# Replacements in an antibody Fv directed at ribosomal protein uL14m

The target was large ribosomal subunit protein uL14m from Protostomia: MKLTRLRVVDNSTLGKQAMLDGKPPRCIQVYSKTGVGTIGDKVLVAIKGVKKKAVIVGVKGKKPTPMVPRFDSNNIVLIDDNGNPLGSRVLVPIPSVLRGRGEYNKLMSLCSRFV

The starting Fv comprised heavy-chain (HC) and light-chain (LC) variable domains: VH: EVQLQQSGPELVKPGASVKMSCKASGYNFGFSEMHWVKQKPGQGLEWIGYIFASKDMIKYNEKFKGKATLTSDKSSSTAYMELSSLTSEDSAVYYCARDDTLDYWGQGTLVTVSA VL: DIVMTQSPATLSVTPGDRVSLSCRASQSIENMLHWYRQKSHESPRLLIKYASELQSGIPSRFSGSGSGSDFTLSINSVEPEDVGVYYCQNSYILTRTFGSGTKLEIK

This is the structural model for those sequences.
């Protein structure tokens, strides 16, 4: 499992406080057979001494690819144990590929911009 | 509401295999880990492993690799555990439990291995 | 593996007593410690998650404290239905480990 730090891009109290304190979440587990997370994958993160689930909504890209958004950080949205977002808004544009996935309908309702 | 309904008790002979089920309801099965826990009569709790159903991602306690096999059927929201090469040491109640905090538990499946 | 040590092994009390159950981890586990109660012939039930967070539906007489390696579950006024075995569990590393339990009895 990578020890890559993640950026919380929602307005949850937990995520905002972690980012303001300069202590971004760390990835504990990527829910993927390969251990490599992609857009829409779930992760388990350690944040402020507890575990929370999150959804990957941006993955740092190294290679520009036409028509594919490029992110400068690994962006996550925190969710509760039932899959509901912890916050009420997502503060950055979200990959449009997620809009067709019914499992993310509630997350998509918190997003205003898509790429 | 979250419910985990486990299959009924099993009386099996040494050397055989047994497969038990845990049917989940009241939440998104694909967003959650399903854990399995062993409890021998009059003893404490021992963690076996988990499956994350949407990715068929499985993690085992090293002590149970080769003994337990975890599978799931996302369409029926059911997790399964198979125990192989049964011995008297495998006689126990086996629980399924939801997610990282084990916040909801099934009622348990009693396995009795009797020569 | 992380060893979880619970004490006492058995605790006999009178209804209304304030009681404390101890759980110690063999290394720091931050706040990734959970408490369960198992009544006779029942499955375990989550009481406290992340050392101090009360699970929904659990009476407020239960509370948890501690962090790092030393943790305490408190019941501020024991009721007869609190009889059972209490387990702590670490979720800091992949392999989850439980303590051996504290049996709570009524005198």
């Amino acid at each position: 499992m990578k020890l890559t730090r993640l950026r919380v891009v929602d307005n949850s109290t937990l995520g905002k406080q972690a980012m303001l304190d300069g202590k971004p979440p760390r990835c504990i587990q990527v829910y993927s057979k390969t251990g490599v997370g992609t857009i829409g994958d779930k992760v388990l993160v350690a944040i402020k001494g507890v575990k929370k689930k999150a959804v990957i909504v941006g993955v740092k890209g190294k290679k520009p690819t036409p028509m594919v958004p490029r992110f400068d950080s690994n962006n996550i949205v925190l969710i509760d144990d039932n899959g509901n977002p912890l916050g009420s808004r997502v503060l950055v544009p979200i990959p449009s590929v997620l809009r067709g996935r019914g499992e993310y309908n509630k997350l998509m309702s918190l997003c205003s911009r898509f790429v | 509401e979250v419910q985990l309904q486990q299959s009924g008790p099993e009386l099996v002979k040494p050397g055989a295999s047994v497969k038990m089920s845990c049917k989940a309801s009241g939440y998104n099965f694909g967003f959650s880990e399903m854990h399995w826990v062993k409890q021998k009569p009059g003893q404490g709790l021992e963690w076996i492993g988990y499956i994350f159903a949407s990715k068929d991602m499985i993690k085992y306690n090293e002590k149970f690799k080769g003994k337990a096999t975890l599978t799931s059927d996302k369409s029926s929201s059911t997790a399964y555990m198979e125990l192989s090469s049964l011995t008297s040491e495998d006689s126990a109640v086996y629980y399924c439990a939801r997610d990282d905090t084990l916040d909801y538990w099934g009622q348990g499946t009693l396995v009795t291995v009797s020569a | 593996d992380i060893v979880m040590t619970q004490s006492p092994a058995t605790l006999s009390v009178t209804p209304g007593d304030r009681v404390s159950l101890s759980c110690r981890a063999s290394q720091s586990i931050e706040n990734m410690l959970h408490w369960y109660r198992q009544k006779s012939h029942e499955s375990p039930r989550l009481l406290i998650k992340y050392a101090s967070e009360l699970q929904s539906g659990i009476p407020s007489r239960f509370s948890g404290s501690g962090s790092g390696s030393d943790f305490t579950l408190s019941i501020n006024s024991v009721e007869p239905e609190d009889v059972g075995v209490y387990y702590c569990q670490n979720s800091y590393i992949l392999t989850r480990t439980f303590g051996s339990g504290t049996k709570l009895e009524i005198k």

Residues are numbered sequentially along each chain, and those without an HC or LC prefix belong to the target. The site combined strand lysines K42, K51 and K53, nonpolar surface at Y31 and V50, and acidic D41 and D81. Initially, the HC loops reached from Y31 to K53 and D81, while the LC loops gathered around V50 and K51. Nothing was measured in the laboratory: all structures were predicted, and each effect was judged from the computed interface.

## HC F31M and LC M32F

This pair was predicted to be beneficial. HC M31 kept the packing on K42 and the backbone hydrogen bond to K53, but exchanged I79 for N82 and G83. LC F32 lay against V50 and K51, as the methionine had. Elsewhere, HC N28 engaged N82 and HC R98 formed a salt bridge with D81. A flexible methionine may have let this target loop settle closer, although neither replacement was tested alone. The mutant became the running best.

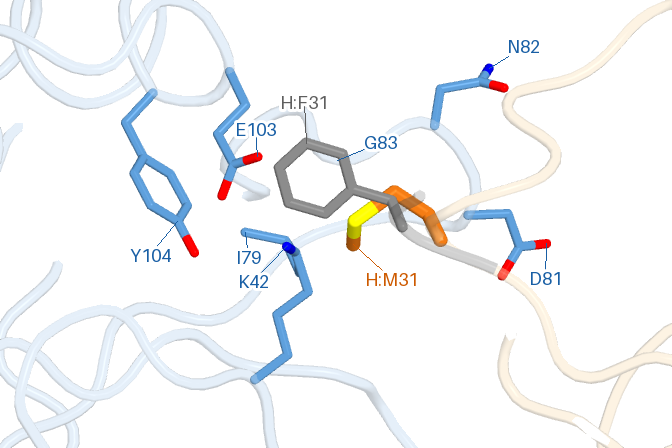
HC F31M near target K42, I79, N82 and G83, with the old side chain gray, the new one orange and target residues blue. Throughout, dashed lines are the polar contacts of just the one model drawn; the description keeps to bonds found in a majority of the models.

## HC D56T and LC Y50I

These replacements were expected to hurt badly and were discarded. HC D56 had only grazed K33, whereas LC Y50 had packed against V50 and K51 and hydrogen-bonded to the K51 backbone. Isoleucine cannot supply that bond, but the mutant could not be placed reliably on the target, so the cause remained uncertain.

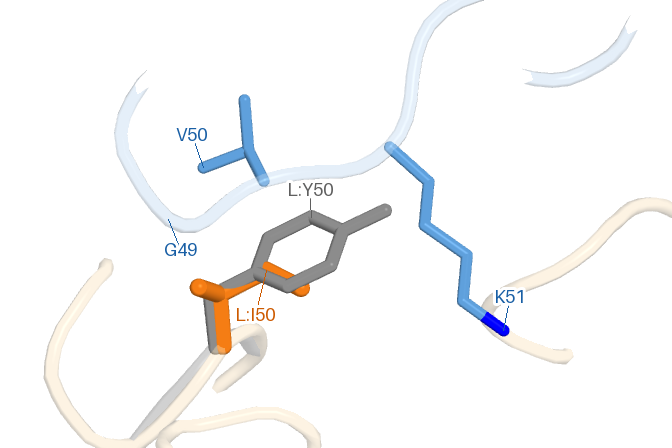
LC Y50I superimposed on the earlier pose, beside target G49, V50 and K51.

## HC Y50H and LC Y50D

Replacing both tyrosines was predicted to be strongly deleterious. HC Y50 had made only marginal contact with Q29 and Y31 in the running best, so LC Y50 had more to lose. A short, charged aspartate would plausibly suit V50 poorly, though no dependable structure emerged to show this. Both tyrosines stayed.

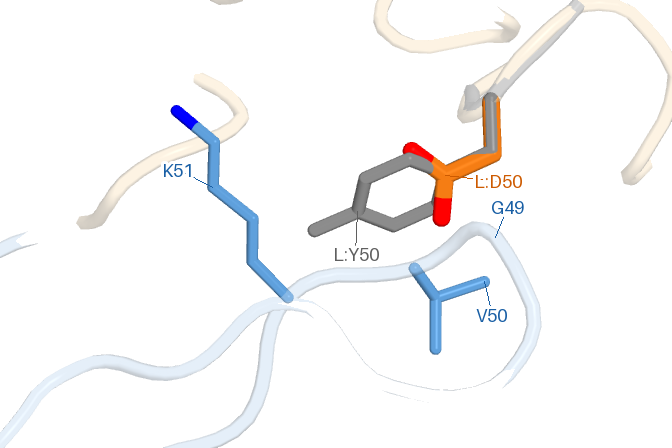
LC Y50D laid onto the earlier pose, with target G49, V50 and K51.

## HC S54L and HC R98Y

The modelled interaction became far weaker, and the pair was dropped. HC S54 had lacked a steady partner, while HC R98 had paired with D81. Tyrosine carries no positive charge, which suggested the lost salt bridge as a cause, although the mutant's binding geometry was unresolved.

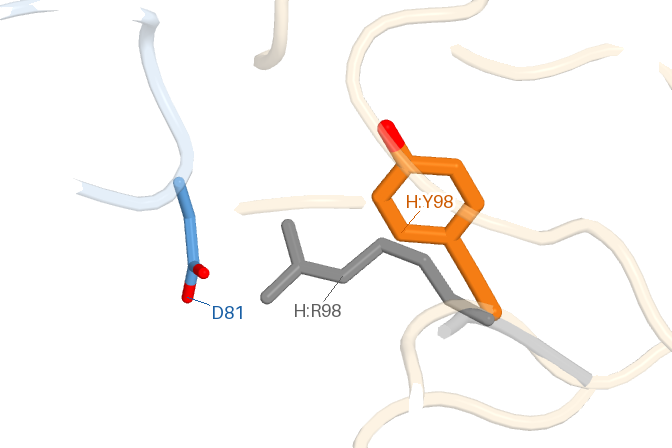
HC R98Y overlaid on the earlier pose, opposite target D81.

## HC K59R and LC E30G

This mutant was expected to reduce affinity and was not retained. HC R59 brushed Q29 just as the lysine had. LC G30, however, gave up the glutamate's salt bridge with R26 and made no lasting contact. That loss, perhaps with added loop flexibility, was the likelier explanation.

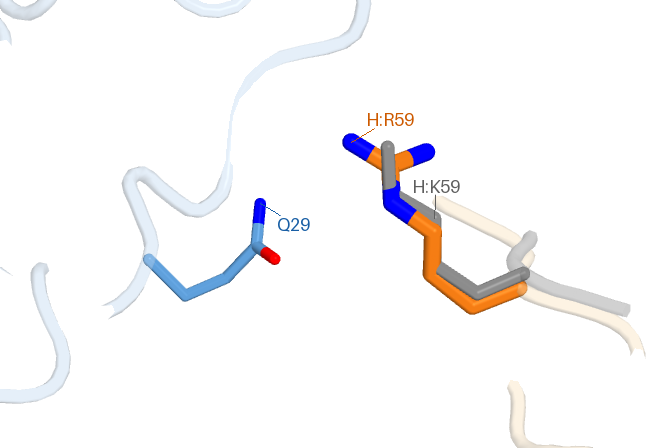
HC K59R beside target Q29.

## LC F32V and LC E53R

Together these were predicted to be very harmful. LC F32 had covered V50 and K51, but the smaller valine scarcely reached K51. LC R53 packed against V50, which the glutamate had only skimmed. This gain apparently could not make up for the missing ring, and the running best stood.

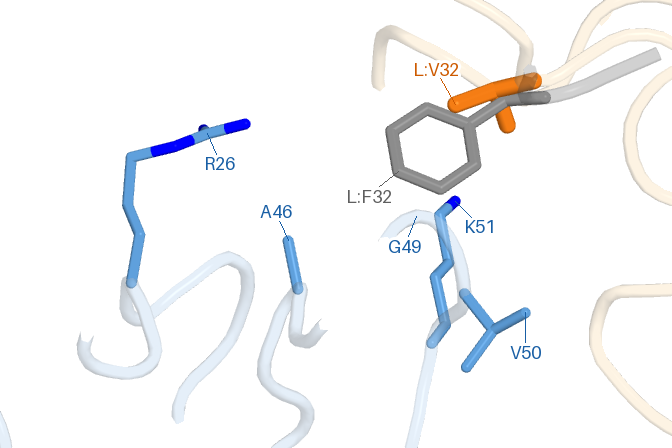
LC F32V near target G49, V50 and K51.

## HC D99E and LC Y50N

The predicted effect was neutral, and neither replacement was adopted. HC E99 preserved both the salt bridge to K53 and the unfavorable proximity to D81. LC N50 still contacted V50 but lost the packing and hydrogen bond at K51. Those tyrosine contacts therefore seemed dispensable here, so their loss alone was unlikely to explain the earlier LC Y50 mutants.

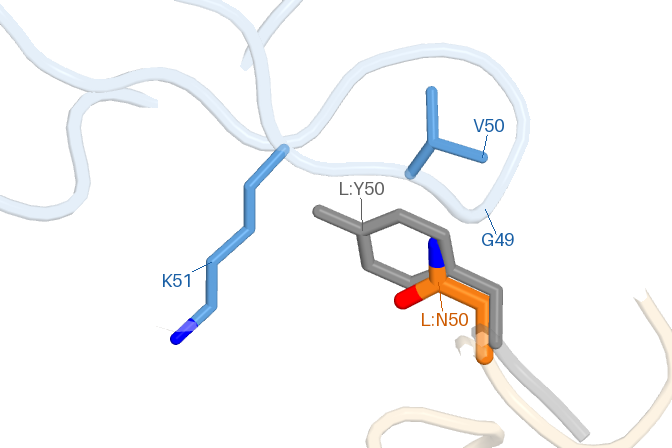
LC Y50N alongside target G49, V50 and K51.

## HC E33P, HC D100S and LC S91D

This triple mutant was expected to reduce affinity sharply and was rejected. HC E33 had packed against and hydrogen-bonded to Y31, HC D100 had formed a salt bridge with K51, and the LC S91 backbone had bonded to the same lysine. No trustworthy pose was obtained. Removing two engaged carboxylates was a plausible cause, as was loop distortion by proline.

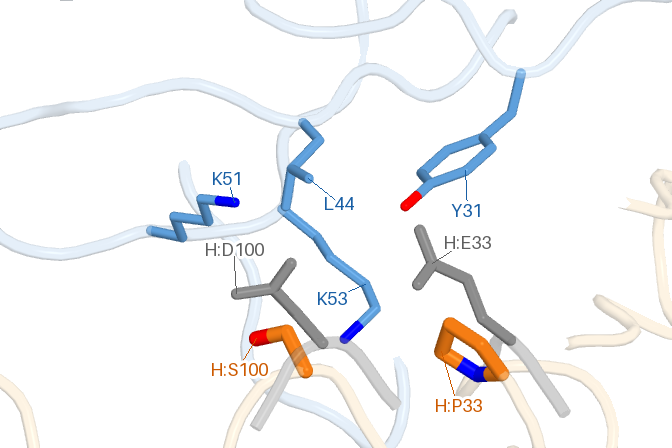
HC E33P and HC D100S with target Y31, L44, K51 and K53.

## HC S32R, HC Y50R and LC F32Y

The combination was predicted to be highly deleterious and was set aside. HC S32 had lightly touched K53 and D81, HC Y50 had skimmed Q29 and Y31, and LC F32 had rested on V50 and K51. Two bulky cations may have suited this lysine-rich surface poorly, or the added hydroxyl may have disturbed packing. The model was too uncertain to distinguish these possibilities.

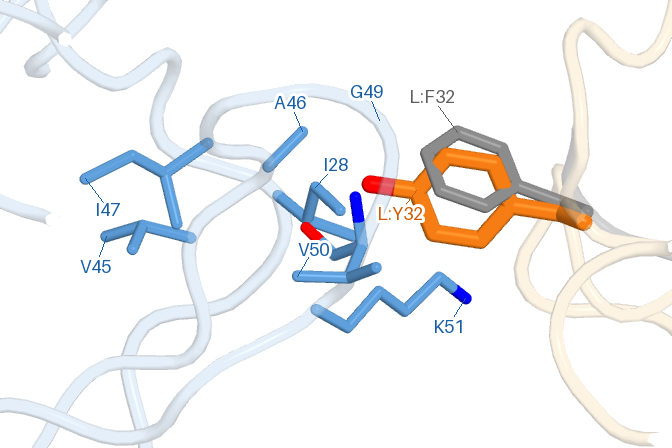
LC F32Y placed on the earlier pose, near target I28, V50 and K51.

## HC G30A and HC R98K

With these conservative replacements, the modelled interaction grew stronger. HC A30, like the glycine, had no steady target contact, and HC K98 retained the salt bridge to D81. The contacts thus did not explain the gain, though alanine may have restrained the loop. Both were carried into the new running best.

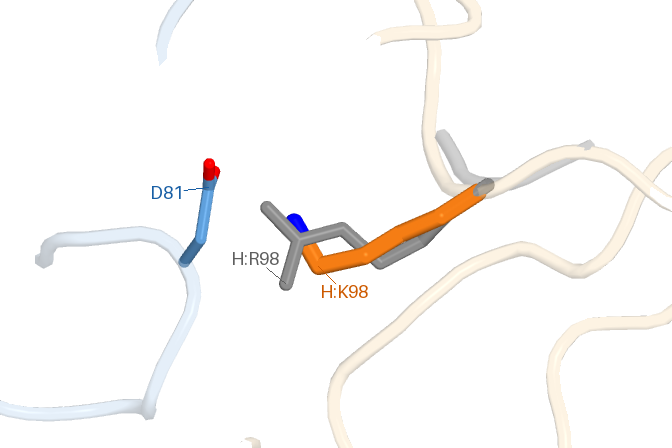
HC R98K opposite target D81.

## HC S32L and LC N31D

This pair was expected to hurt severely and was not kept. The original contacts were faint, HC S32 with K53 and D81 and LC N31 with G49. They offered little explanation for so large an effect, and the mutant had no reliable docked arrangement.

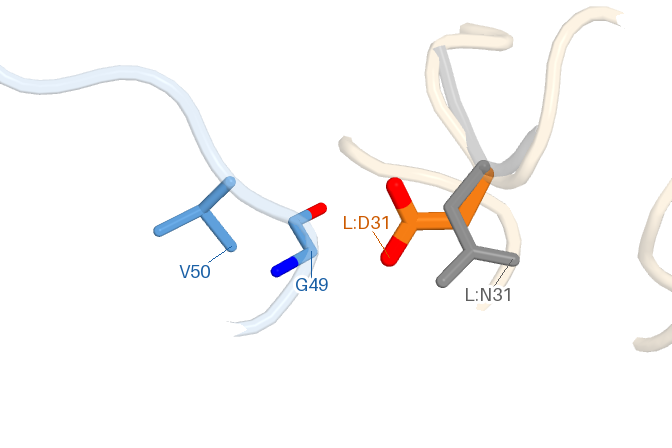
LC N31D superimposed on the earlier pose, beside target G49 and V50.

## HC S32L and LC S52T

The mutant was predicted to be harmful, leaving the running best unchanged. HC L32 packed against K53, N82 and G83, going beyond the serine's slight contacts, while LC position 52 still had no steady partner. HC Y27 gained packing on N82, and HC N28 traded its earlier N82 contacts for new hydrogen bonds to the N82 and G83 backbone. The extra packing brought no net benefit in this setting.

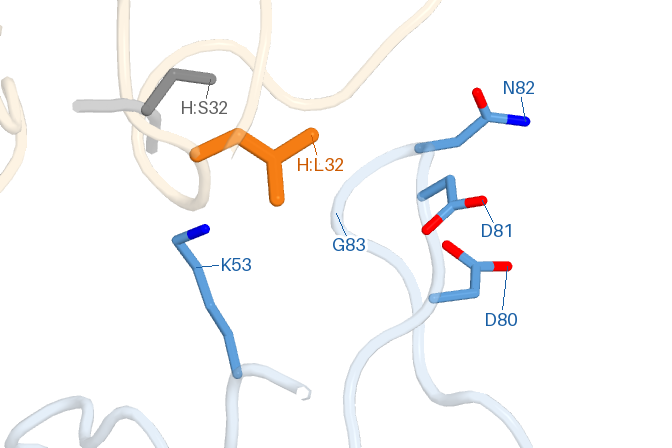
HC S32L among target K53, D81, N82 and G83.

## LC N31D, LC Y92K and LC R96Y

The modelled interaction weakened greatly, and all three were discarded. LC N31 had grazed G49, LC Y92 had grazed R26, and LC R96 had sat near the like-charged K51. Any relief from removing that arginine might have been outweighed by placing a lysine near R26, but without a credible pose this remained conjecture.

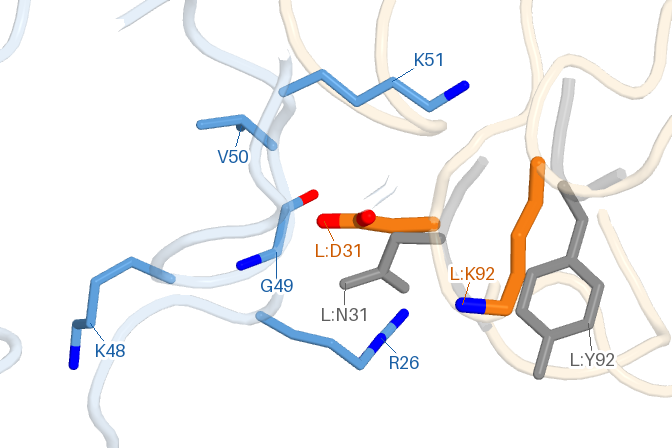
LC N31D and LC Y92K overlaid on the earlier pose, with target R26, G49 and K51.

## HC S32L and LC Q55Y

These replacements were expected to reduce affinity and were not adopted. HC L32 again lay against K53, N82 and G83, HC Y27 met N82, and HC N28 rearranged its contacts. LC Y55 just reached D81, where the glutamine had made no steady contact. The repeated decline suggested that leucine fitted this background poorly, although it was never tested alone.

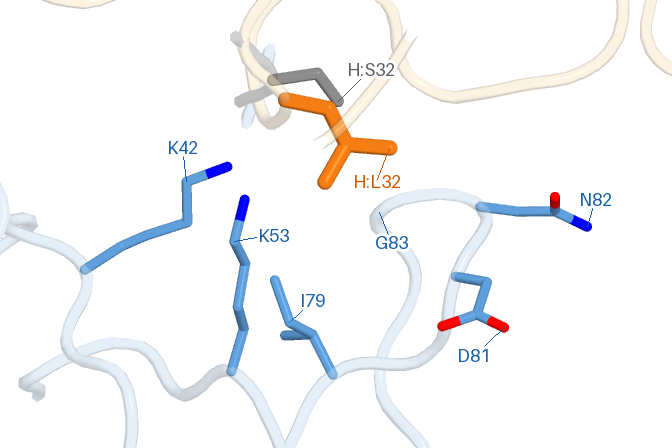
HC S32L near target K53, N82 and G83, with the old binder laid onto the new pose.

## HC M31D and LC F32I

This pair was predicted to be deleterious and was dropped. HC D31 kept the backbone bond to K53 and turned the methionine's packing on K42 into a salt bridge, but approached the like-charged E103. HC N28 lost its hold on N82, and LC I32 kept K51 but lost V50. Repulsion and reduced packing probably outweighed the new ion pair.

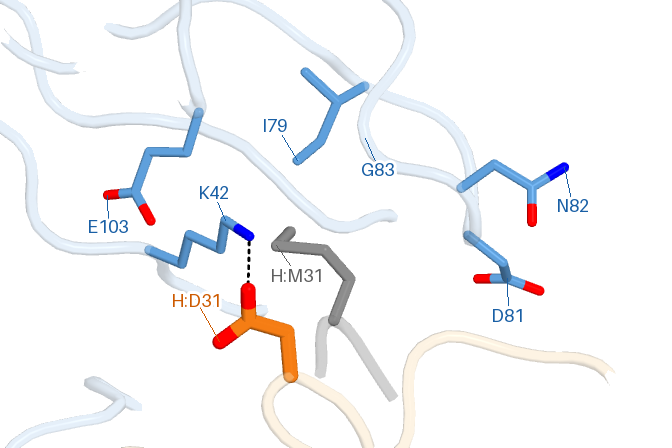
HC M31D with target K42, N82 and E103.

## HC S32L, LC N31D and LC T95P

This combination was expected to enhance affinity and became the running best. The pose shifted: HC L32 packed against N82 and G83, and LC D31 formed a salt bridge with K51 in place of the asparagine's faint contact with G49. HC Y27 met N82, while HC N28 exchanged its old contacts for bonds to the N82 and G83 backbone.

LC position 95 had no steady target contact before or after. Yet LC T95P alone separated this mutant from the strongly disfavored HC S32L and LC N31D pair. Proline was therefore decisive in this background, perhaps by shaping its loop to permit the shifted pose.

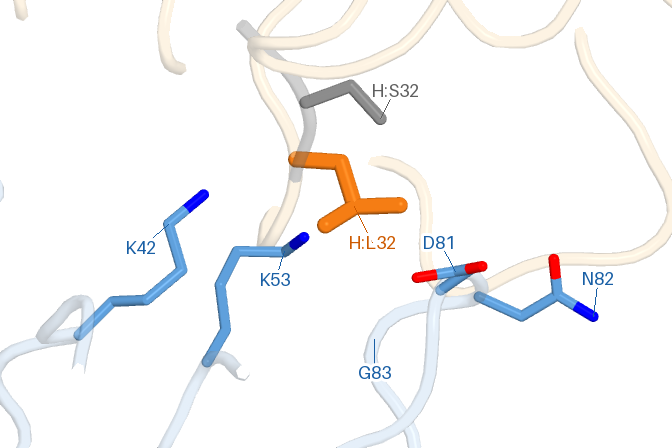
HC S32L beside target K53, D81, N82 and G83.

## The resulting design and the target's preferences

The best design overall carried HC G30A, HC F31M, HC S32L, HC R98K, LC N31D, LC M32F and LC T95P. Its modelled interaction was far stronger than that of the starting Fv, and its interface was predicted with confidence.

Its sequence was: VH: EVQLQQSGPELVKPGASVKMSCKASGYNFAMLEMHWVKQKPGQGLEWIGYIFASKDMIKYNEKFKGKATLTSDKSSSTAYMELSSLTSEDSAVYYCAKDDTLDYWGQGTLVTVSA VL: DIVMTQSPATLSVTPGDRVSLSCRASQSIEDFLHWYRQKSHESPRLLIKYASELQSGIPSRFSGSGSGSDFTLSINSVEPEDVGVYYCQNSYILPRTFGSGTKLEIK

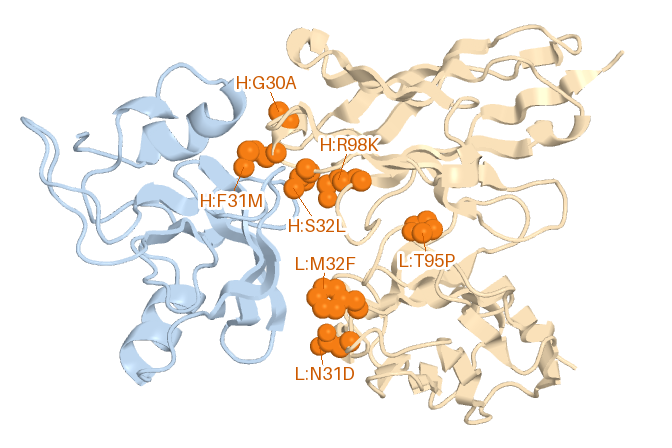
The whole final complex, with the target pale blue, the binder pale orange and side chains differing from the start as orange spheres.

The predictions favored a binder that matched both kinds of charge on the site. Acidic LC D31 met K51, and HC D99 and HC D100 met K53, while HC K55 paired with D41 and LC K49 with D81. Lysine was the preferred residue tried at HC position 98, in company with HC A30, and finally bonded to the D81 backbone.

Around these charges, the favored design used large nonpolar side chains. LC F32 covered I28, L44 and K51, LC Y50 lay on L44 and K51, and HC F52 on Y31 and K42. Flexible, uncharged HC M31 rested against E103 and Y104. The loop at N82 and G83 was held by polar HC N28, aromatic HC Y27 and HC L32, the leucine being favored only alongside LC D31 and LC P95.

The predictions disfavored mutants that put smaller branched residues at LC position 32, introduced an acid near E103, added bulky cations to face this basic surface, or removed the charge from LC E30, HC D100 or HC position 98. Because every mutant combined replacements, these preferences applied most securely to the combinations in which they arose.